A protein surface that mixes acids, bases and small hydrophobic groups poses an awkward problem of recognition. A partner must make up for the water it strips from each charge, and a side chain attracted to one residue may be repelled by the next. Such a surface, made of helices and adjoining loops, was presented by a carboxymuconolactone decarboxylase family protein from a Chloroflexota bacterium. The binder was a nanobody of 117 residues. All structures and changes in binding came from computational modelling, and none was measured.

Target sequence: MTLHQAEESKARGRAVRKAISGSEGSRSTGNAAGLDMVPGLEEFVIGFNFGEIWSRERIDLKTRCMIVLGMMTALGRTPQVGAYTRYALHLGITPEEIAEVFMQAIPYAGLPAAFNAMQAGSDVFKEQGVTVNMEA

Starting nanobody: QVQLQESGGGLVQAGGSLRLSCKASGITSRDHTMTWYRQAPGKERELVALITSRGLTDTVDSVKGRFTISRDNVQNTVYLEMNNLKPEDTAVYYCNAYILDTRVKYWGQGTQVTVSS

Modelled complex:
């Protein structure tokens, strides 16, 4: 089975993905196995997720990244919290702003979801040599 | 109405350079992409390079490092700078505008690029 996506959408998706992560692919820690399993799925994700949705300009890439980070936090998708924390840092979102996304989940998704996301985010901050200072 | 006009094509020796221009008018959508395609004799039209309204770009592997797409929002013009041209780059080059909200595509009439060996 081959999932089909227009060449223009794929090219647009690669351009957007490069801006988000510095990479033209759609791979992250949380999706590599699935993308390997199904031929054409990676090109579909690039063309659809990035080429048709992320490419929309009414809100900017930073805003989109924070929305996704919030959804992944609330849903308990900690591999994706890690991936989108890396993307957030690449986009110039500060560690303090990322921490605020996790804080925002507390009243709506609960402390366990927020703490799991904070752990995933903290692991990325350590990996990238970044410190968080919420008192500054 | 969206209208696209390509220019800058011509005959050039291998290793040479050309700059194609695509003047666009009537694009009011915030979410659009501008794309250069090319079609060689007997072949299907293929994507060469793309630039989003935000200025993000992608270039196909066969021309990566040799072709650069850019835009000038004041002049409403998209450029394709082609360096180190090869005979296999010979084609009619078309400018395309894709409006994401309406999913409508607009095409220019094309400009011929011929690279002699």
């Amino acid at each position: 089975m081959t999932l089909h996506q227009a060449e223009e959408s794929k090219a647009r998706g690669r351009a957007v993905r490069k801006a988000i992560s510095g990479s033209e692919g759609s791979r992250s820690t949380g999706n590599a196995a699935g993308l390997d399993m199904v031929p054409g799925l990676e090109e579909f994700v690039i063309g659809f997720n990035f080429g048709e949705i992320w490419s929309r300009e009414r809100i900017d890439l930073k805003t989109r990244c924070m929305i996704v980070l919030g959804m992944m936090t609330a849903l308990g998708r900690t591999p994706q919290v890690g991936a989108y924390t890396r993307y957030a840092l690449h986009l110039g979102i500060t560690p303090e702003e990322i921490a605020e996304v996790f804080m925002q989940a507390i009243p709506y998704a609960g402390l366990p979801a927020a703490f799991n996301a904070m752990q995933a985010g903290s692991d990325v901050f350590k990996e990238q040599g970044v410190t968080v200072n919420m008192e500054a | 109405q969206v209208q696209l006009q390509e220019s800058g094509g011509g005959l050039v020796q291998a290793g040479g350079s050309l700059r194609l221009s695509c003047k666009a008018s009537g694009i009011t959508s915030r979410d659009h992409t501008m794309t250069w395609y090319r079609q060689a004799p007997g072949k299907e039209r293929e994507l060469v390079a793309l630039i989003t309204s935000r200025g993000l770009t992608d270039t196909v592997d066969s021309v990566k490092g040799r072709f650069t797409i850019s835009r000038d929002n004041v002049q409403n013009t998209v450029y394709l700078e082609m360096n180190n041209l090869k005979p296999e780059d010979t084609a009619v080059y078309y400018c395309n505008a894709y409006i994401l909200d309406t999913r409508v595509k607009y095409w220019g009439q094309g400009t011929q690029v011929t690279v002699s060996s």

Each design was made by editing the best nanobody so far, called the template. Residues were numbered sequentially along each chain, without an antibody numbering scheme.

## Design 1: T33I+R54Q+D58S

In CDR1, Thr33 hydrogen-bonded to target Arg12, while in CDR2, Arg54 and Asp58 formed salt bridges with target Glu57 and Arg14, respectively. With T33I+R54Q+D58S, predicted binding came out far weaker than for the template. No reliable pose emerged. Giving up three polar pairings at once was a plausible cause.

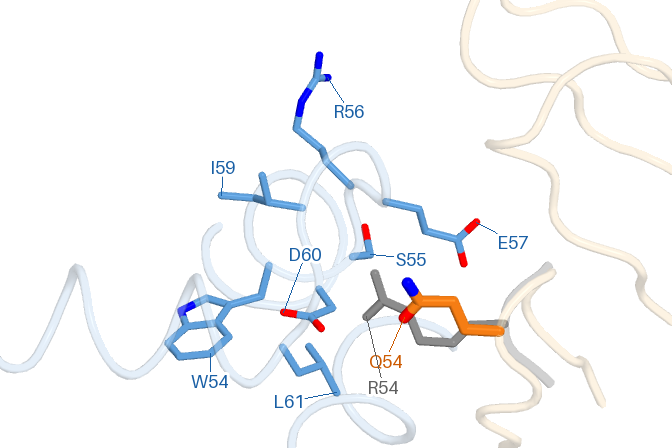
R54Q is shown near target Arg56, Glu57 and Leu61, with the old side chain gray, the new one orange and target residues blue. Throughout, dashed lines are the polar contacts of just the one model drawn; some don't hold up in repeat predictions, and the text doesn't count them.

## Design 2: T52W

Thr52 of CDR2 rested against target Arg12. After T52W, the binder showed a loss in predicted affinity and could not be placed with confidence. The indole was perhaps too bulky for the space beside that arginine.

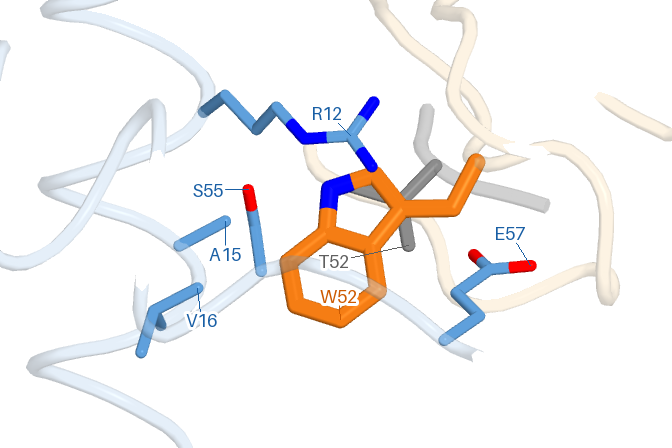
T52W is shown with target Arg12, Ala15, Val16 and Glu57.

## Design 3: K105P

Lys105 of CDR3 formed a salt bridge with target Glu8. Modelled binding after K105P remained comparable, and the template was retained. Proline made no lasting contact, but binder Tyr37 and Trp107 reached target His4, and binder Tyr98 shifted from target Arg12 to Gln5. Either these contacts compensated or the bridge had been worth little.

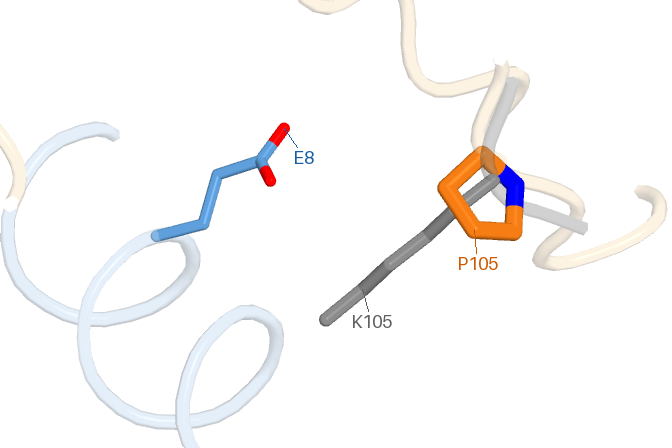
K105P is shown beside target Glu8.

## Design 4: T33L+R54E

Binder Thr33 bonded to target Arg12, and binder Arg54 engaged target Glu57, Leu61 and the backbone of Arg56. The computed verdict on T33L+R54E was an impaired binder. Its pose was uncertain, but leucine could not supply threonine's hydrogen bond, and the new glutamate may have repelled target Glu57.

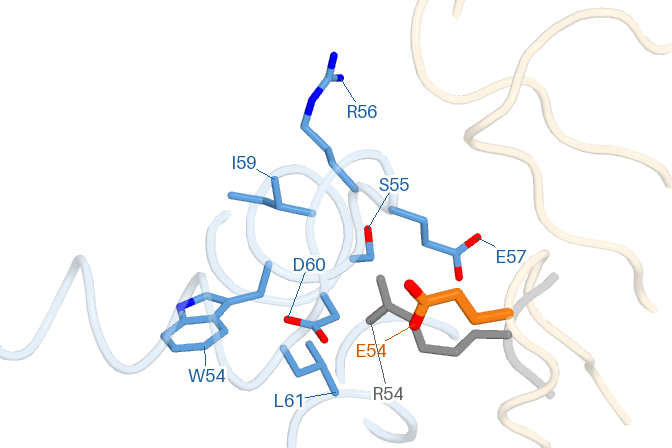
R54E is shown with target Arg56, Glu57 and Leu61.

## Design 5: L50E+L56R

In CDR2, Leu50 lay against target Glu8, Ala11 and Arg12, and Leu56 covered target Ala15, Val16 and Ala19. Following L50E+L56R, the nanobody was expected to bind far less tightly. No dependable pose was found. Burying charges against the nonpolar parts of this helix was probably costly.

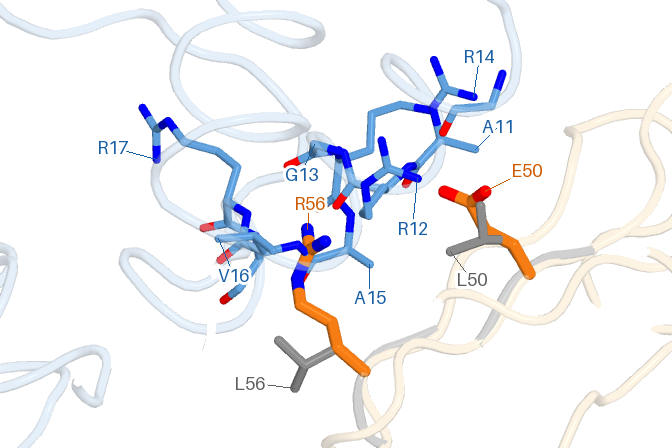
L50E+L56R is overlaid on the template's pose, near target Glu8, Arg12, Ala15 and Val16.

## Design 6: S53N

Ser53 of CDR2 hydrogen-bonded to target Glu57. S53N was predicted to be favorable, and this design became the template. Asn53 held the same glutamate through both side chain and backbone. Nearby, binder Asp31 traded its closeness to that acid for a salt bridge with target Arg56, and binder Arg30 met target Arg58. The edit may have seated both binder loops better against the target loop.

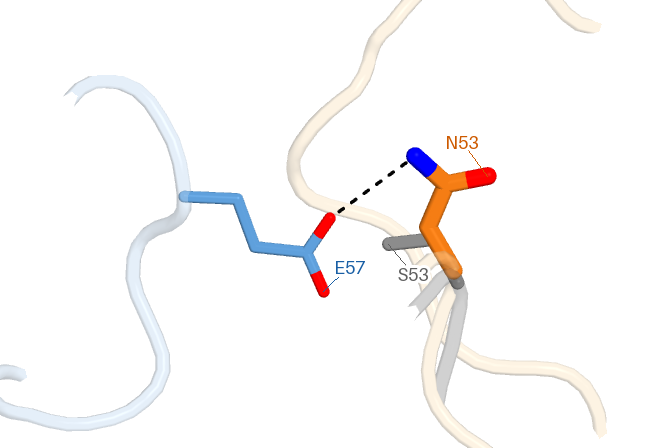
S53N is shown beside target Glu57.

## Design 7: Y98K+L100Y

In CDR3, Tyr98 touched target Glu8 and Arg12, and Leu100 leaned on the same arginine. With Y98K+L100Y, computed binding came out much weaker. Lys98 only grazed target Glu8, while Tyr100 spread over target Arg12, Ser55 and Arg56, and binder Arg30 left the target loop. Exchanging an aromatic ring for a cation near target Arg12 may have contributed.

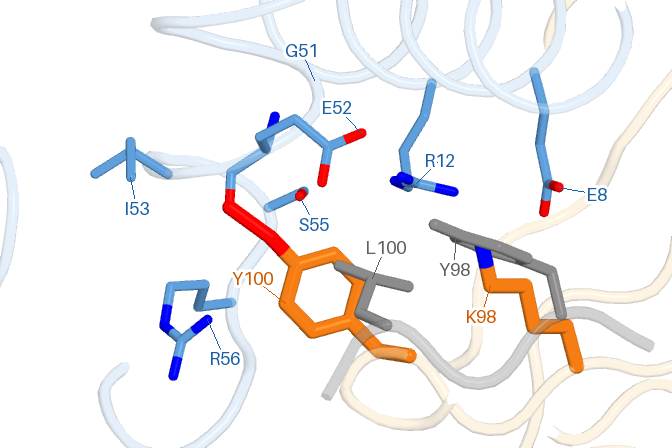
Y98K+L100Y is shown with target Glu8, Arg12, Ser55 and Arg56.

## Design 8: T33V+R54K+K105R

Binder Thr33 hydrogen-bonded to target Glu8 and Arg12, and binder Lys105 paired with that glutamate. Binder Arg54 held target Glu57, Leu61 and the backbone at Arg56 and Ile59. After T33V+R54K+K105R, predicted affinity fell. Arg105 kept the salt bridge, but Val33 and Lys54 made only packing contacts. Preserving shape or charge apparently did not make up for the lost polar bonds.

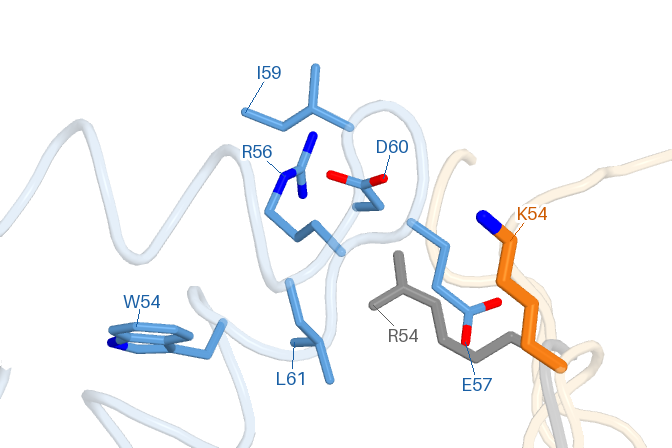
R54K is shown with target Arg56, Glu57, Ile59 and Leu61.

## Design 9: D58E

Binder Asp58 touched target Ala11 and paired with target Arg14, close to the like charge of target Glu24. Modelled binding after D58E stayed about level, so the edit was not kept. Glu58 bridged to both Arg14 and Lys18 of the target. The extra ion pair may have gained no more than it cost in hydration and flexibility.

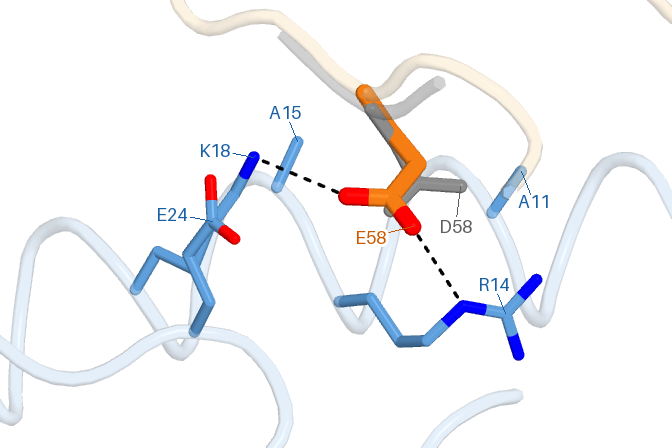
D58E is shown with target Ala11, Arg14, Lys18 and Glu24.

## Design 10: R30K+N53E

Binder Arg30 lay against target Glu57 and Arg58, and binder Asn53 hydrogen-bonded to that glutamate. The prediction for R30K+N53E was a poorer binder. Lys30 scarcely reached the target, and Glu53 sat against target Glu57 without the former hydrogen bonds. Repulsion between the two acids was a likely factor.

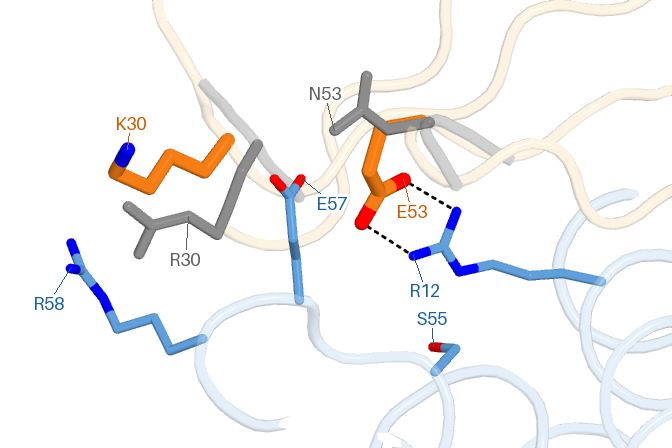
R30K+N53E is shown with target Glu57 and Arg58.

## Design 11: L100R+K105Y

Binder Leu100 rested on target Arg12, and binder Lys105 paired with target Glu8. Following L100R+K105Y, the nanobody was expected to bind more tightly, and both edits joined Asn53 in the template. Arg100 formed a salt bridge with target Glu52 and hydrogen bonds to the side chain and backbone of target Ser55. Tyr105 lay across target His4, Gln5 and Glu8. Together these gains presumably outweighed placing the new arginine near target Arg12 and Arg56.

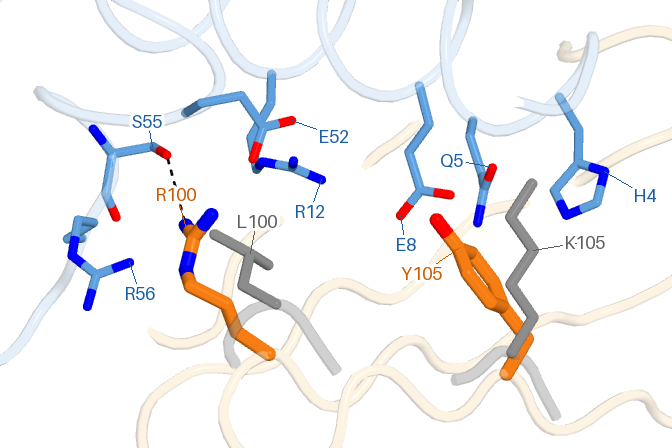
L100R+K105Y is shown with target His4, Gln5, Glu8, Glu52 and Ser55.

## Design 12: D31V+T35R

In CDR1, Asp31 hydrogen-bonded to the backbone of target Glu57, and Thr35 brushed target Glu8. D31V+T35R was computed to be strongly unfavorable, and gave no trustworthy pose. Valine could not replace the aspartate's bond, and arginine may have crowded the interface.

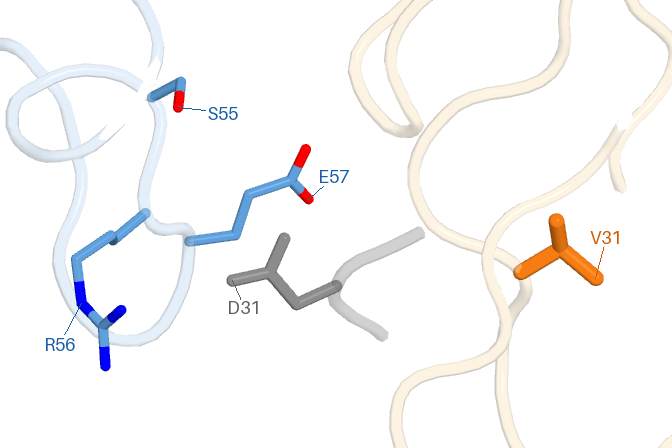
D31V is overlaid on the template's pose, beside target Ser55, Arg56 and Glu57.

## Design 13: T33L+L50P+Y98F

Binder Leu50 covered target Glu8, Ala11 and Arg12, a patch that binder Thr33 and Tyr98 now touched only lightly. With T33L+L50P+Y98F, predicted binding came out weaker. Leu33 and Phe98 both settled against target Glu8, but Pro50 reached only target Ala11, and binder Asp31 and Tyr37 lost hydrogen bonds. The added packing seemingly failed to repay those losses.

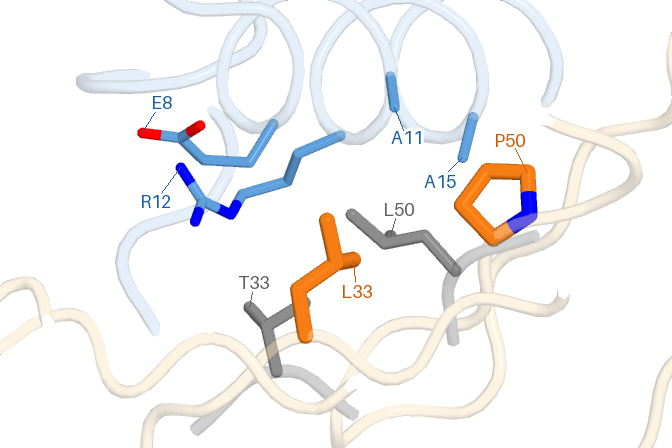
T33L+L50P is shown with target Glu8, Ala11, Arg12 and Ala15.

## Design 14: N53G+R54N+D58N

Binder Asn53 bonded to target Glu57, and binder Arg54 to the target backbone at Glu57 and Ile59. Binder Asp58 paired with target Arg14. After N53G+R54N+D58N, the binder gained predicted affinity and became the template. Gly53 and Asn54 each held target Glu57 through their own backbones, while Asn58 touched target Ala11 and Ala15 and hydrogen-bonded to target Glu24. Glycine may have eased the turn around the carboxylate, and a neutral amide may have suited the mixed charges around position 58, but the edits were not tested separately.

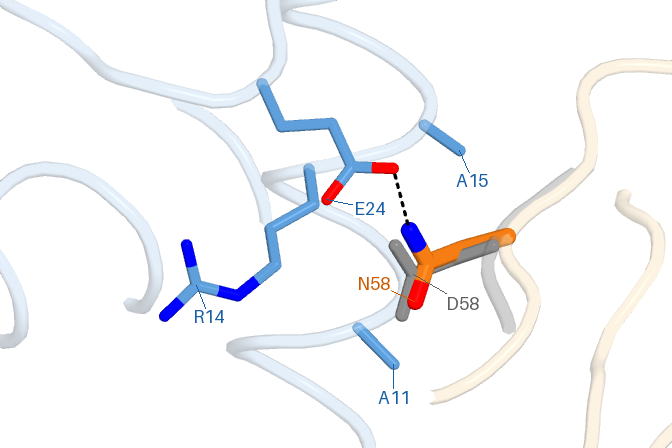
D58N is shown with target Ala11, Arg14, Ala15 and Glu24.

## Design 15: T52I+R100H+D101E

Binder Thr52 touched target Arg12. In CDR3, Arg100 engaged target Glu52, Ser55 and Arg56, while its neighbor Asp101 paired with target Arg58. Modelled binding after T52I+R100H+D101E deteriorated sharply. Ile52 preserved its contact, but His100 held only target Arg56, and Glu101 had no stable partner. Losing both CDR3 salt bridges was the likeliest explanation.

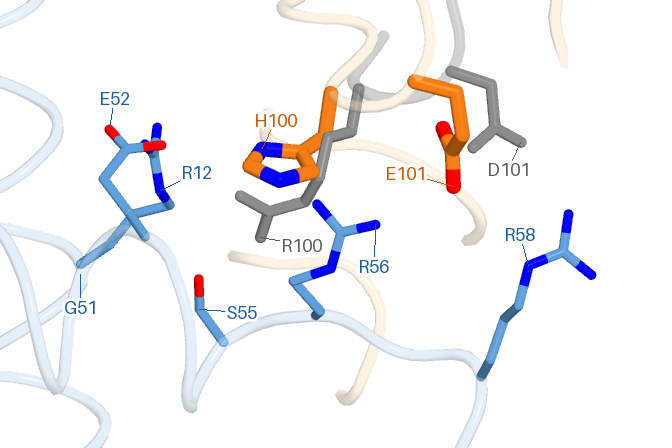
R100H+D101E is shown with target Glu52, Ser55, Arg56 and Arg58.

## Design 16: R30N+D31A+T57I

Binder Arg30 and Thr57 skimmed target Glu57 and Ala15, respectively, while binder Asp31 bonded to that glutamate's backbone. The computed verdict on R30N+D31A+T57I was a severely impaired binder. None of the new residues made firm contact, and hydrogen bonds from binder Thr33 and Arg100 also disappeared. This suggested that Asp31 had helped to position its neighbors at the interface.

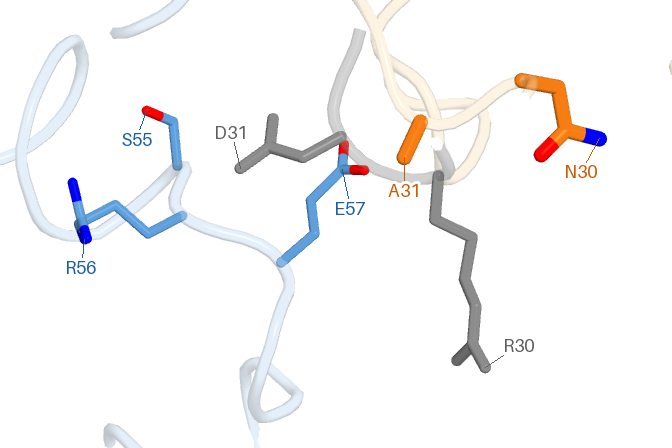
R30N+D31A is shown with target Ser55, Arg56 and Glu57.

## Design 17: D31N+T33L

Binder Asp31 held the backbone of target Glu57, and binder Thr33 touched target Glu8 and bonded to target Arg12. Following D31N+T33L, the nanobody was expected to bind much less tightly. With no credible pose to inspect, disruption of these two CDR1 hydrogen bonds could only be inferred.

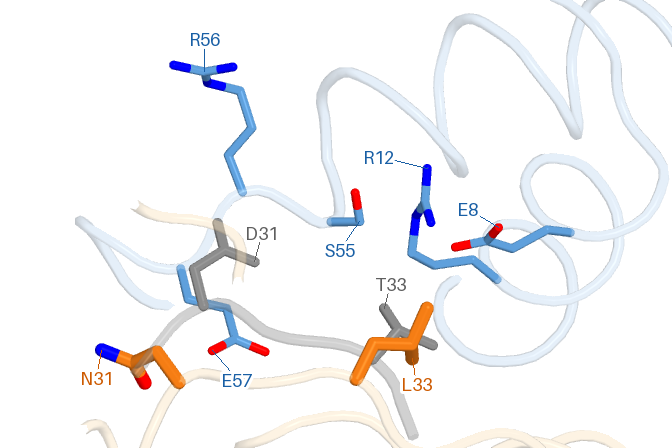
D31N+T33L is shown with target Glu8, Arg12 and Glu57.

## Design 18: R30N+Y98F

Binder Arg30 made glancing contact with target Glu57, as did binder Tyr98 with target Glu8 and Arg12. R30N+Y98F had essentially no predicted effect, and the template stood. Asn30 and Phe98 were just as peripheral, which suggested that the accompanying edits had caused the losses in designs 13 and 16.

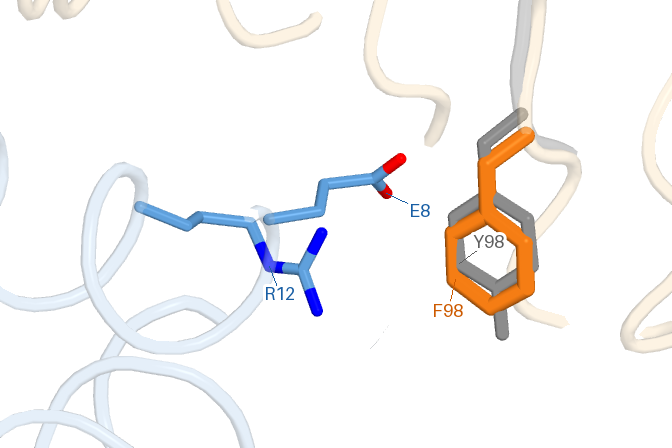
Y98F is shown with target Glu8 and Arg12.

## What the site favored

Design 14 was the best overall, with a confidently modelled interface and predicted binding far stronger than at the start. Its net changes were S53G+R54N+D58N+L100R+K105Y.

Final nanobody: QVQLQESGGGLVQAGGSLRLSCKASGITSRDHTMTWYRQAPGKERELVALITGNGLTNTVDSVKGRFTISRDNVQNTVYLEMNNLKPEDTAVYYCNAYIRDTRVYYWGQGTQVTVSS

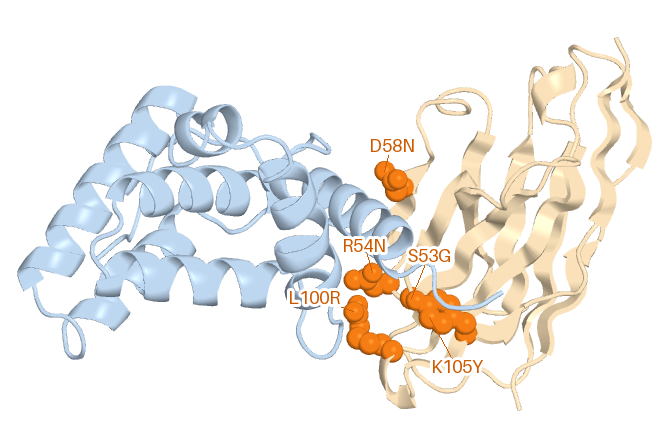
The whole final complex is shown with the target pale blue, the binder pale orange and the side chains that differed from the start as orange spheres.

Along the target helix from Glu8 to Ala19, the predictions favored nonpolar cover from binder Leu47, Leu50 and Leu56, with hydrogen bonds from the hydroxyls of binder Thr33 and Tyr37 and a compact residue at position 52. At target Glu57, they favored hydrogen bonds involving the main chain: binder Asp31 held the target's backbone, while binder Gly53 and Asn54 offered their own. A neutral amide at binder position 58 sat well beside target Glu24.

Charges appeared most useful where they had specific partners, with binder Arg100, Asp101 and Lys64 reaching target Glu52, Arg58 and Glu24, respectively. Binder positions 30 and 105 seemed more forgiving, and position 98 accepted another aromatic ring.

The predictions argued against replacing binder Asp31, making position 33 hydrophobic, putting tryptophan at 52, proline at 50 or charges at 50 and 56, and setting acids at 53 or 54 against target Glu57. Apart from the tryptophan, these warnings rested on combined edits, so the share due to each residue remained an inference.